Student: A glutamate sits on a loop just beyond an acidic helix in our target, the ATP-dependent Clp protease adapter ClpS from the Rhizobium/Agrobacterium group. The binder facing it is a nanobody.

The target sequence is: MANQVGLKQQTATKPKVERPKLYKVLLHNDDYTPREFVVLVLKVVFRMGEEASQKVMITAHRMGSCVVVVCPKDVAETKVTEAMDLAKDAEFPLMFTAEPEE

The starting nanobody is: QVQLVESGGGLVQAGDSLRLACAASGITVNDYTMGWFRQAPGKEREYIARIIRLVDRAYYADSVKGRYTISRDNAKNTAYLQMNSLKPEDTANYYCAAAGPGKYGKLEESYDYWGQGTQVTVSS

Modelled complex:
Amino acid sequence: MANQVGLKQQTATKPKVERPKLYKVLLHNDDYTPREFVVLVLKVVFRMGEEASQKVMITAHRMGSCVVVVCPKDVAETKVTEAMDLAKDAEFPLMFTAEPEE
Amino acid sequence: QVQLVESGGGLVQAGDSLRLACAASGITVNDYTMGWFRQAPGKEREYIARIIRLVDRAYYADSVKGRYTISRDNAKNTAYLQMNSLKPEDTANYYCAAAGPGKYGKLEESYDYWGQGTQVTVSS
């Protein structure tokens, strides 16, 4: 499947479309960002509820990281940028990353 | 067009309180980090406070910490600066400003939009 080609406009045949590759957005633990700020970012940027946000924050604390969401690459990159910008605004070292789901 | 309009300045006595307002149009204040700066006669413009976009987290310069409170009212699209225990040294022209995401909010350069200022004069 590695050689499948993206969509092209054709008059005679329907182009093949590959499913978008999914990416994991990861929250990483750090020792400096207040827990309440982590929860706020999850609620505001990722639209998570209070209970789910608390669970993700706690998991990242215990395990070093936690998957926040799985989504297409462009959405994942946008969400990481939004979260990192908010952390930068508040002067915290809070880190999110996106990596392929395999 | 983006416009920030400060109001609430005036002449007060030392020890008084004053509330400044910054009414915005052309932007949504919740989407911007809203900041207040001031400039006393003969001095450089000074960072005072900011409230972080999207969240209710505020920061203050040491010179005003404990006396000033920044807030916003999203329904009125307005940022506020509550100033208590005013001193003659607080006499200045006060400016509201708005910065987009991912910027260091203590620096004037980080702010994309500025108001024209409102004068606060504190007499002894």

How do they meet?

Tutor: The structures are computed, so every binding effect is a prediction too, with nothing measured. Numbering runs sequentially along each chain, without an antibody scheme. Your glutamate is target E91, which forms a salt bridge with binder R50, while target D89 forms one with binder R53. Both arginines belong to CDR2, which also reaches the target's hydrophobic F37, V44 and F92. CDR3 lies along target D85, K88, D89 and E91.

Student: Would L to K at position 54, in CDR2, improve our hit?

Tutor: No, it's a large predicted setback. Binder L54 rests against target V44, and with lysine the nanobody cannot be placed reliably. A charge may be unwelcome beside that greasy surface, at least in this starting design.

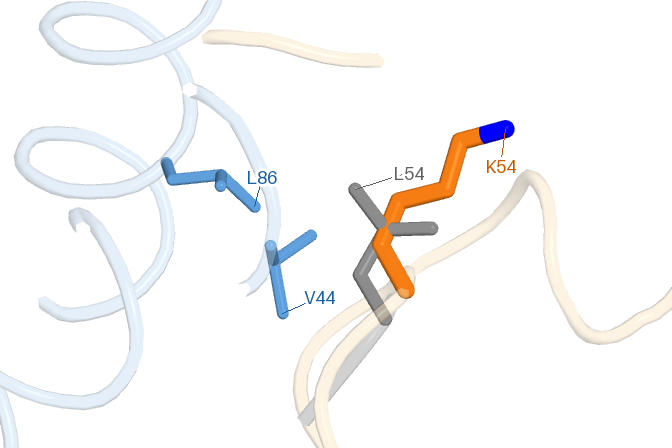
L to K at position 54 is shown near target V44 and L86, with the old side chain gray, the new one orange and target residues blue. The close-ups each come from a single predicted structure, whose polar contacts are dashed; the text counts only contacts that most of the models share.

Student: Does the design with Y to F at position 111, in CDR3, hold on more tightly?

Tutor: Seemingly not; its modelled grip stays similar, and we keep the incumbent. Neither ring touches the target steadily, which may be why the hydroxyl matters little. Binder Y104 gains contact with target K88, without evident benefit.

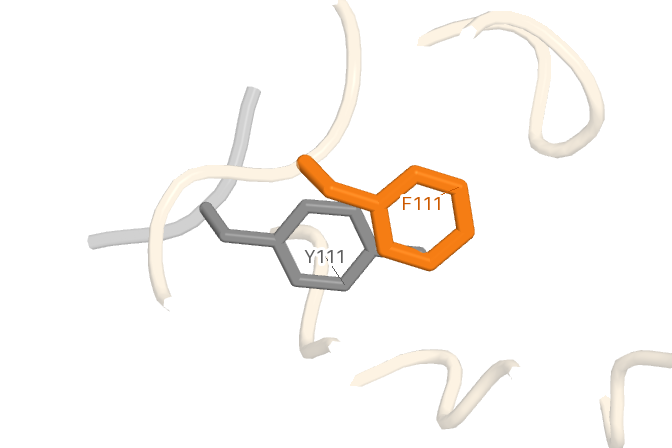
Y to F at position 111 is shown with no target residue close enough to draw.

Student: Imagine I to L at position 52 together with Y to W at position 59. How would affinity compare?

Tutor: Predicted affinity is far lower. In the incumbent's CDR2, I52 lies against target D89 and A90, and Y59 hydrogen-bonds to the backbone of A90. The mutant has no dependable binding arrangement. Altered branching or the bulkier ring could spoil the fit, but I can't separate them.

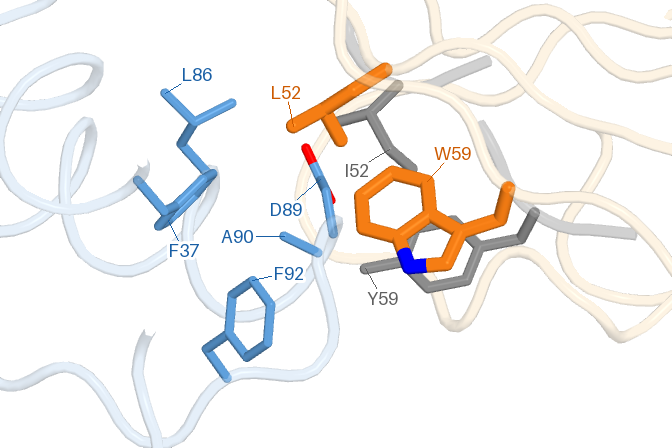
I to L at position 52 and Y to W at position 59 appear with target F37, L86, D89, A90 and F92.

Student: Would P to L at position 101 give us a better binder?

Tutor: No, the prediction is a severe setback. Binder P101, in CDR3, sits against target D85, and the leucine design finds no convincing placement. A larger hydrocarbon may be a poor neighbour for that carboxylate.

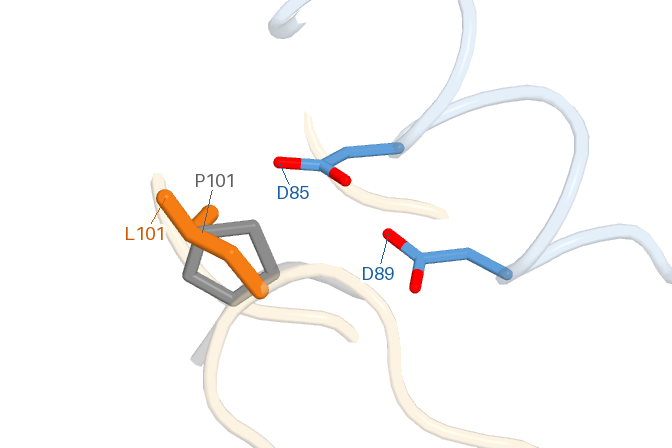
P to L at position 101 is shown beside target D85 and D89.

Student: Does Y to V at position 104 tighten the hold?

Tutor: Seemingly not; the computed grip loosens greatly. Binder Y104, in CDR3, leans on target E91, whereas valine leaves the complex uncertain. Its branching near the backbone might disturb the loop, but the contacts don't establish a cause.

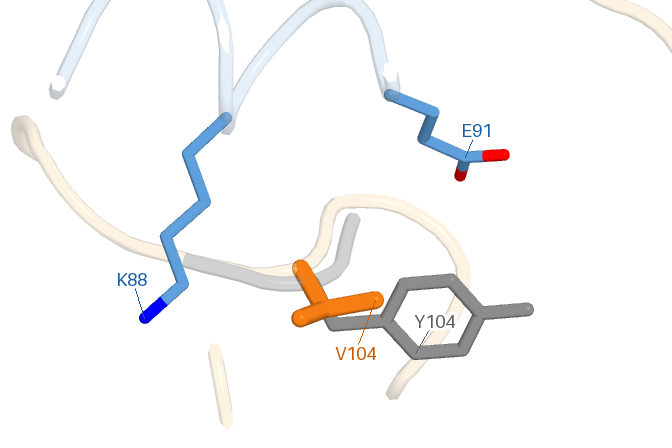
Y to V at position 104 is overlaid on the earlier design's pose, near target K88 and E91.

Student: Suppose we make R to Y at position 57 and P to K at position 101. How would affinity compare?

Tutor: Predicted affinity is higher, and this becomes the incumbent. Binder R57 touched target F37 and F92; Y57 keeps both and adds E36 and L40. Binder K101 forms a salt bridge with target D85, and binder V55 now meets target V44. An aromatic ring suits a largely hydrophobic patch, and lysine suits an acid, though neither mutation can take sole credit.

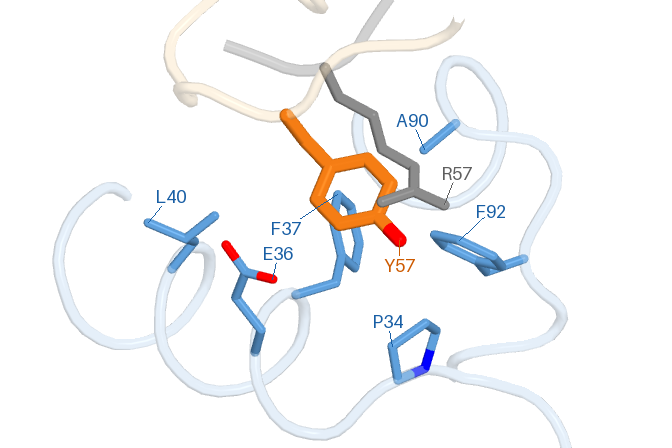
R to Y at position 57 is shown among target P34, E36, F37, L40, A90 and F92.

Student: Would I to E at position 52, with L to P at position 54, improve on that?

Tutor: No, it's a major setback in the prediction, with no trustworthy complex. In the incumbent, I52 touches target D89 and A90, and L54 now touches target L86. Glutamate could be repelled by D89, while proline could distort CDR2.

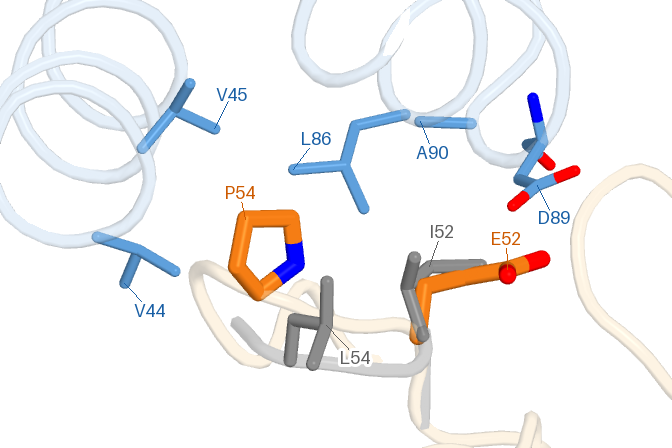
I to E at position 52 and L to P at position 54 are overlaid on the earlier pose, with target V44, V45, L86, D89 and A90.

Student: Does L to W at position 54, plus Y to Q at position 57, grip more tightly?

Tutor: Seemingly not; the expected grip is much looser, and the placement is unclear. Tryptophan may crowd the spot where binder L54 meets target L86. Glutamine removes the ring lying against target E36, F37, L40 and F92. Either could be responsible.

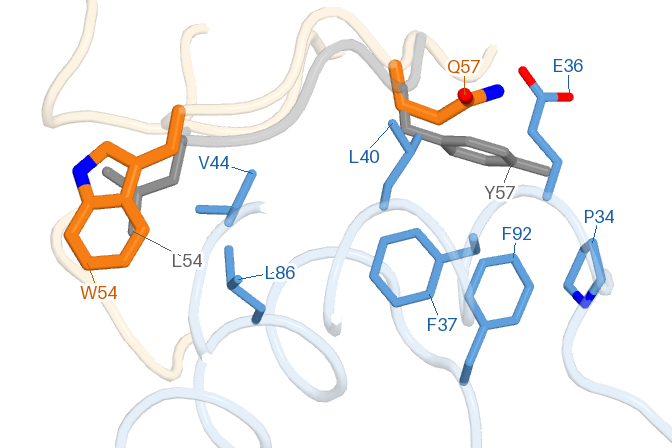
L to W at position 54 and Y to Q at position 57 appear with target residues including F37, L40, V44, L86 and F92.

Student: Picture the incumbent with R to K at position 53 and G to H at position 102. What happens to affinity?

Tutor: It's predicted to fall sharply, with no reliable binding geometry. Binder R53 touches target L86 and pairs with D89, which also hydrogen-bonds to the backbone of binder G102. Lysine keeps the charge but lacks arginine's broad hydrogen-bonding tip, and histidine may not fit where glycine does.

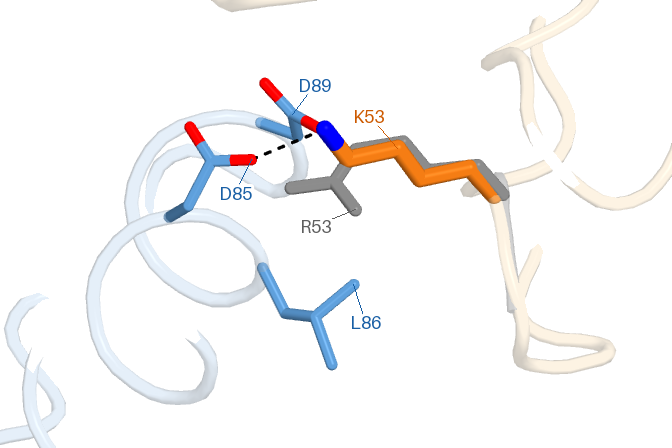
R to K at position 53 is shown near target D85, L86 and D89.

Student: Would R to I at position 53 and Y to F at position 57 be an improvement?

Tutor: No, a large computed setback, and the complex is unresolved. Isoleucine cannot replace the salt bridge from binder R53 to target D89. Phenylalanine keeps a ring for the patch around target F37, so I suspect the lost charge, but the missing hydroxyl could also matter.

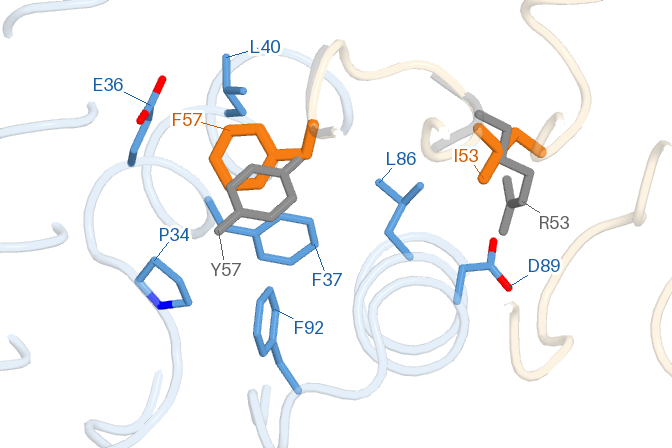
R to I at position 53 and Y to F at position 57 appear with target residues including F37, L40, L86, D89 and F92.

Student: Does R to P at position 50, with Y to N at position 57, strengthen the hold?

Tutor: Seemingly not; the modelled hold weakens drastically, and no clear placement emerges. Proline cannot pair with target E91 as binder R50 does, and small, polar asparagine probably covers target F37, L40 and F92 poorly.

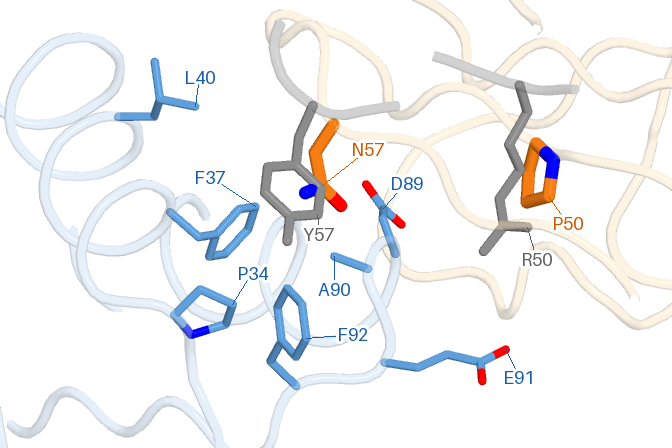
R to P at position 50 and Y to N at position 57 appear with target residues including F37, L40, E91 and F92.

Student: Imagine L to K at position 54 alongside Y to P at position 104. How would affinity compare?

Tutor: It's predicted to be higher, so both mutations join the incumbent. Binder K54 touches target L86 as leucine did, while binder P104 only grazes target E91, where tyrosine made fuller contact. Those contacts don't explain the gain. The same lysine fared very badly in the starting design, so its effect seems to depend on the surrounding sequence.

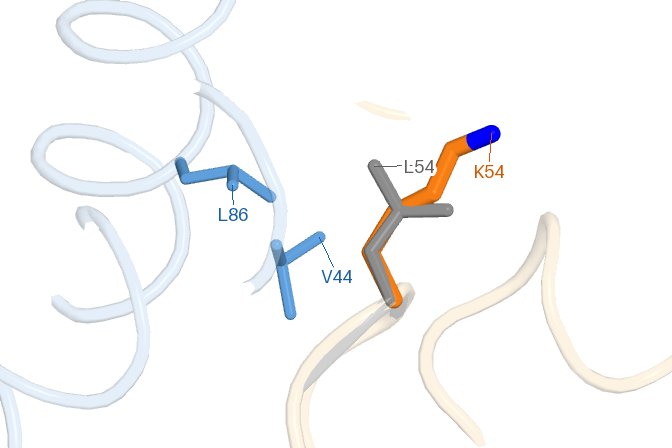
L to K at position 54 is shown beside target V44 and L86.

Student: Would R to Y at position 53 alone improve our hit?

Tutor: No, it's a large predicted setback. Binder Y53 lies against target L86 and D89 and hydrogen-bonds to the L86 backbone, but the salt bridge to D89 disappears. Binder V55 shifts from target L40 to L86, and binder K54 and Y59 lose target L86 and F92, respectively. The new contacts apparently cannot replace what arginine provides.

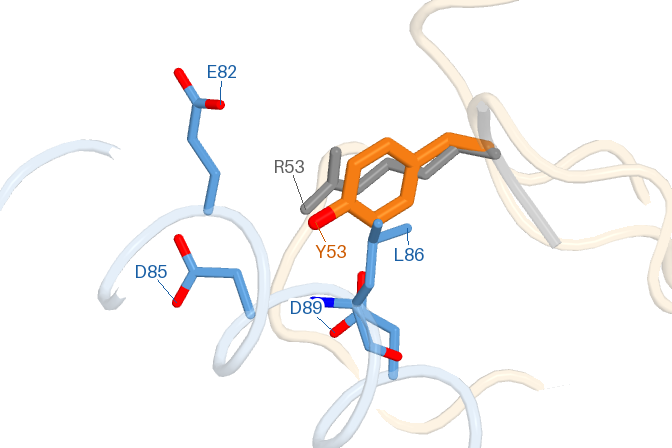
R to Y at position 53 is shown with target E82, D85, L86 and D89.

Student: Does Y to V at position 59 hold the target more tightly?

Tutor: Seemingly yes, by the prediction, and it becomes the incumbent. Binder Y59 touched target A90 and F92 and hydrogen-bonded to the A90 backbone; valine merely brushes A90. However, binder R50 now settles against A90 and hydrogen-bonds to the backbone of target D89 and A90. Perhaps the smaller neighbour gives it room. The gain comes despite binder K101 losing its salt bridge to target D85.

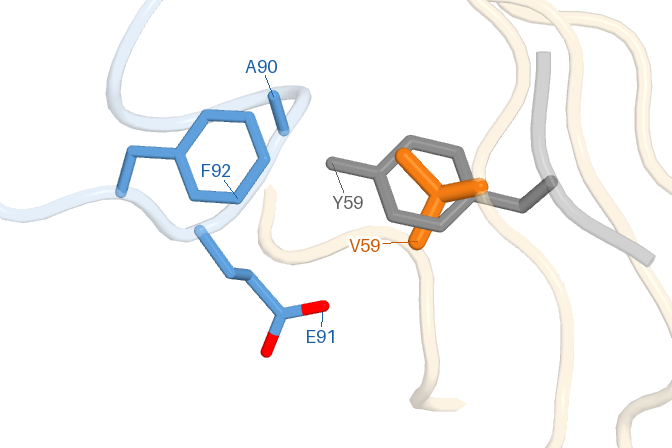
Y to V at position 59 is shown near target A90, E91 and F92.

Student: Suppose CDR3 takes G to E at position 105 and K to E at position 106. Where does affinity go?

Tutor: Lower than the incumbent's, as computed. Binder G105 and K106 both hydrogen-bond to target E91 through their backbones. The glutamates lose those bonds and bring negative charge close to E91, suggesting repulsion. Binder R50 also loses its packing against target A90, and binder R53 and K103 give up some contact with target D89.

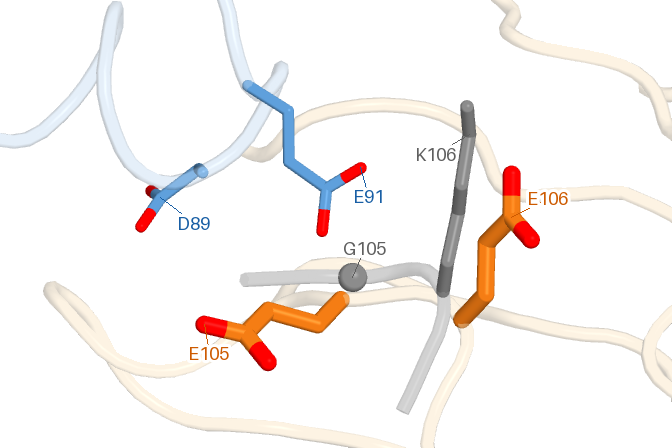
G to E at position 105 and K to E at position 106 appear beside target D89 and E91.

Student: Would Y to R at position 57, with K to E at position 101, be a step forward?

Tutor: No, a severe predicted setback, without a credible complex. Binder Y57 covers target P34, E36, F37, L40 and F92, a wider patch than arginine reached originally. Binder K101 only skims target D85 and D89, but a glutamate there could still be repelled by them.

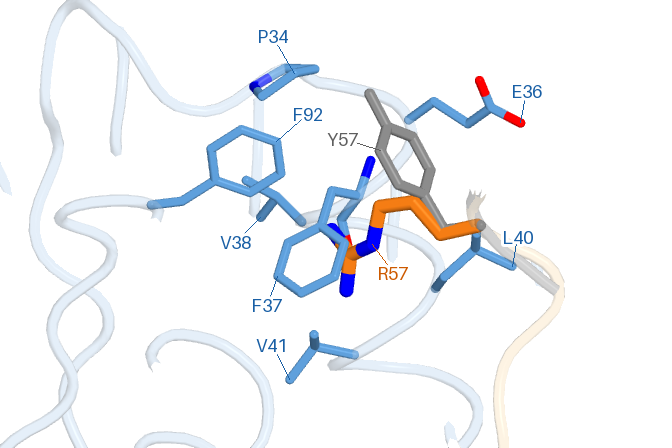
Y to R at position 57 is overlaid on the earlier pose, among target residues including P34, E36, F37, L40 and F92.

Student: Does R to I at position 50 tighten the grip?

Tutor: Seemingly not; the modelled grip loosens greatly, and the nanobody's position becomes uncertain. Binder R50 pairs with target E91 and hydrogen-bonds to the backbone of target D89 and A90. Isoleucine can do neither, so this single mutation suggests those interactions are central.

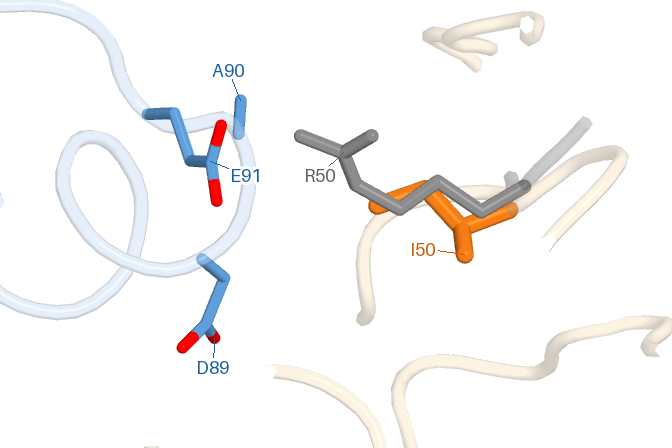
R to I at position 50 is shown with target D89, A90 and E91.

Student: Which design comes out best overall?

Tutor: The one carrying L to K at position 54, R to Y at position 57, Y to V at position 59, P to K at position 101 and Y to P at position 104. It is predicted to bind far better than the start, with a confidently modelled interface.

Its sequence is: QVQLVESGGGLVQAGDSLRLACAASGITVNDYTMGWFRQAPGKEREYIARIIRKVDYAVYADSVKGRYTISRDNAKNTAYLQMNSLKPEDTANYYCAAAGKGKPGKLEESYDYWGQGTQVTVSS

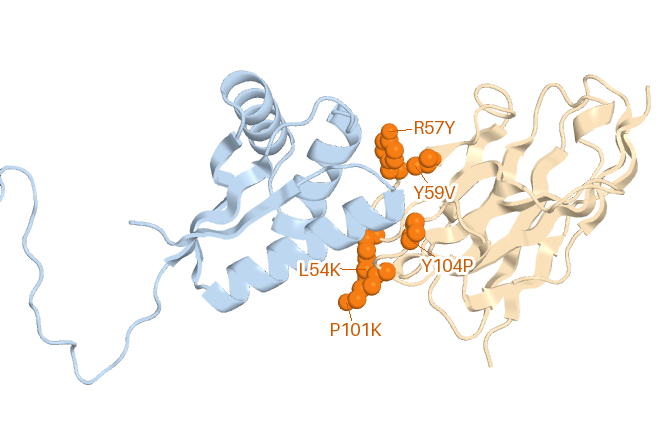
The whole final complex shows the target in pale blue and the binder in pale orange, with side chains that differ from the start as orange spheres.

Student: So what does this target want from a binder?

Tutor: The predictions favor arginines at binder positions 50 and 53, paired with target E91 and D89. CDR3 holds the same acids through its backbone, with G102 and K103 at D89, and G105 and K106 at E91. Nonpolar contact completes the site: binder Y57 covers the patch around target F37 and F92, binder V55 meets target L40 and V44, and binder I52 rests against target D89 and A90.

At binder position 59, small valine is favored over tyrosine, possibly to accommodate R50. Binder K54, K101 and P104 belong to the best design, but arrived in paired mutations, so their individual value is uncertain. The predictions argue against replacing either key arginine, and, with less certainty about each mutation's share, against removing the ring at position 57 or placing acids near target D85, D89 and E91.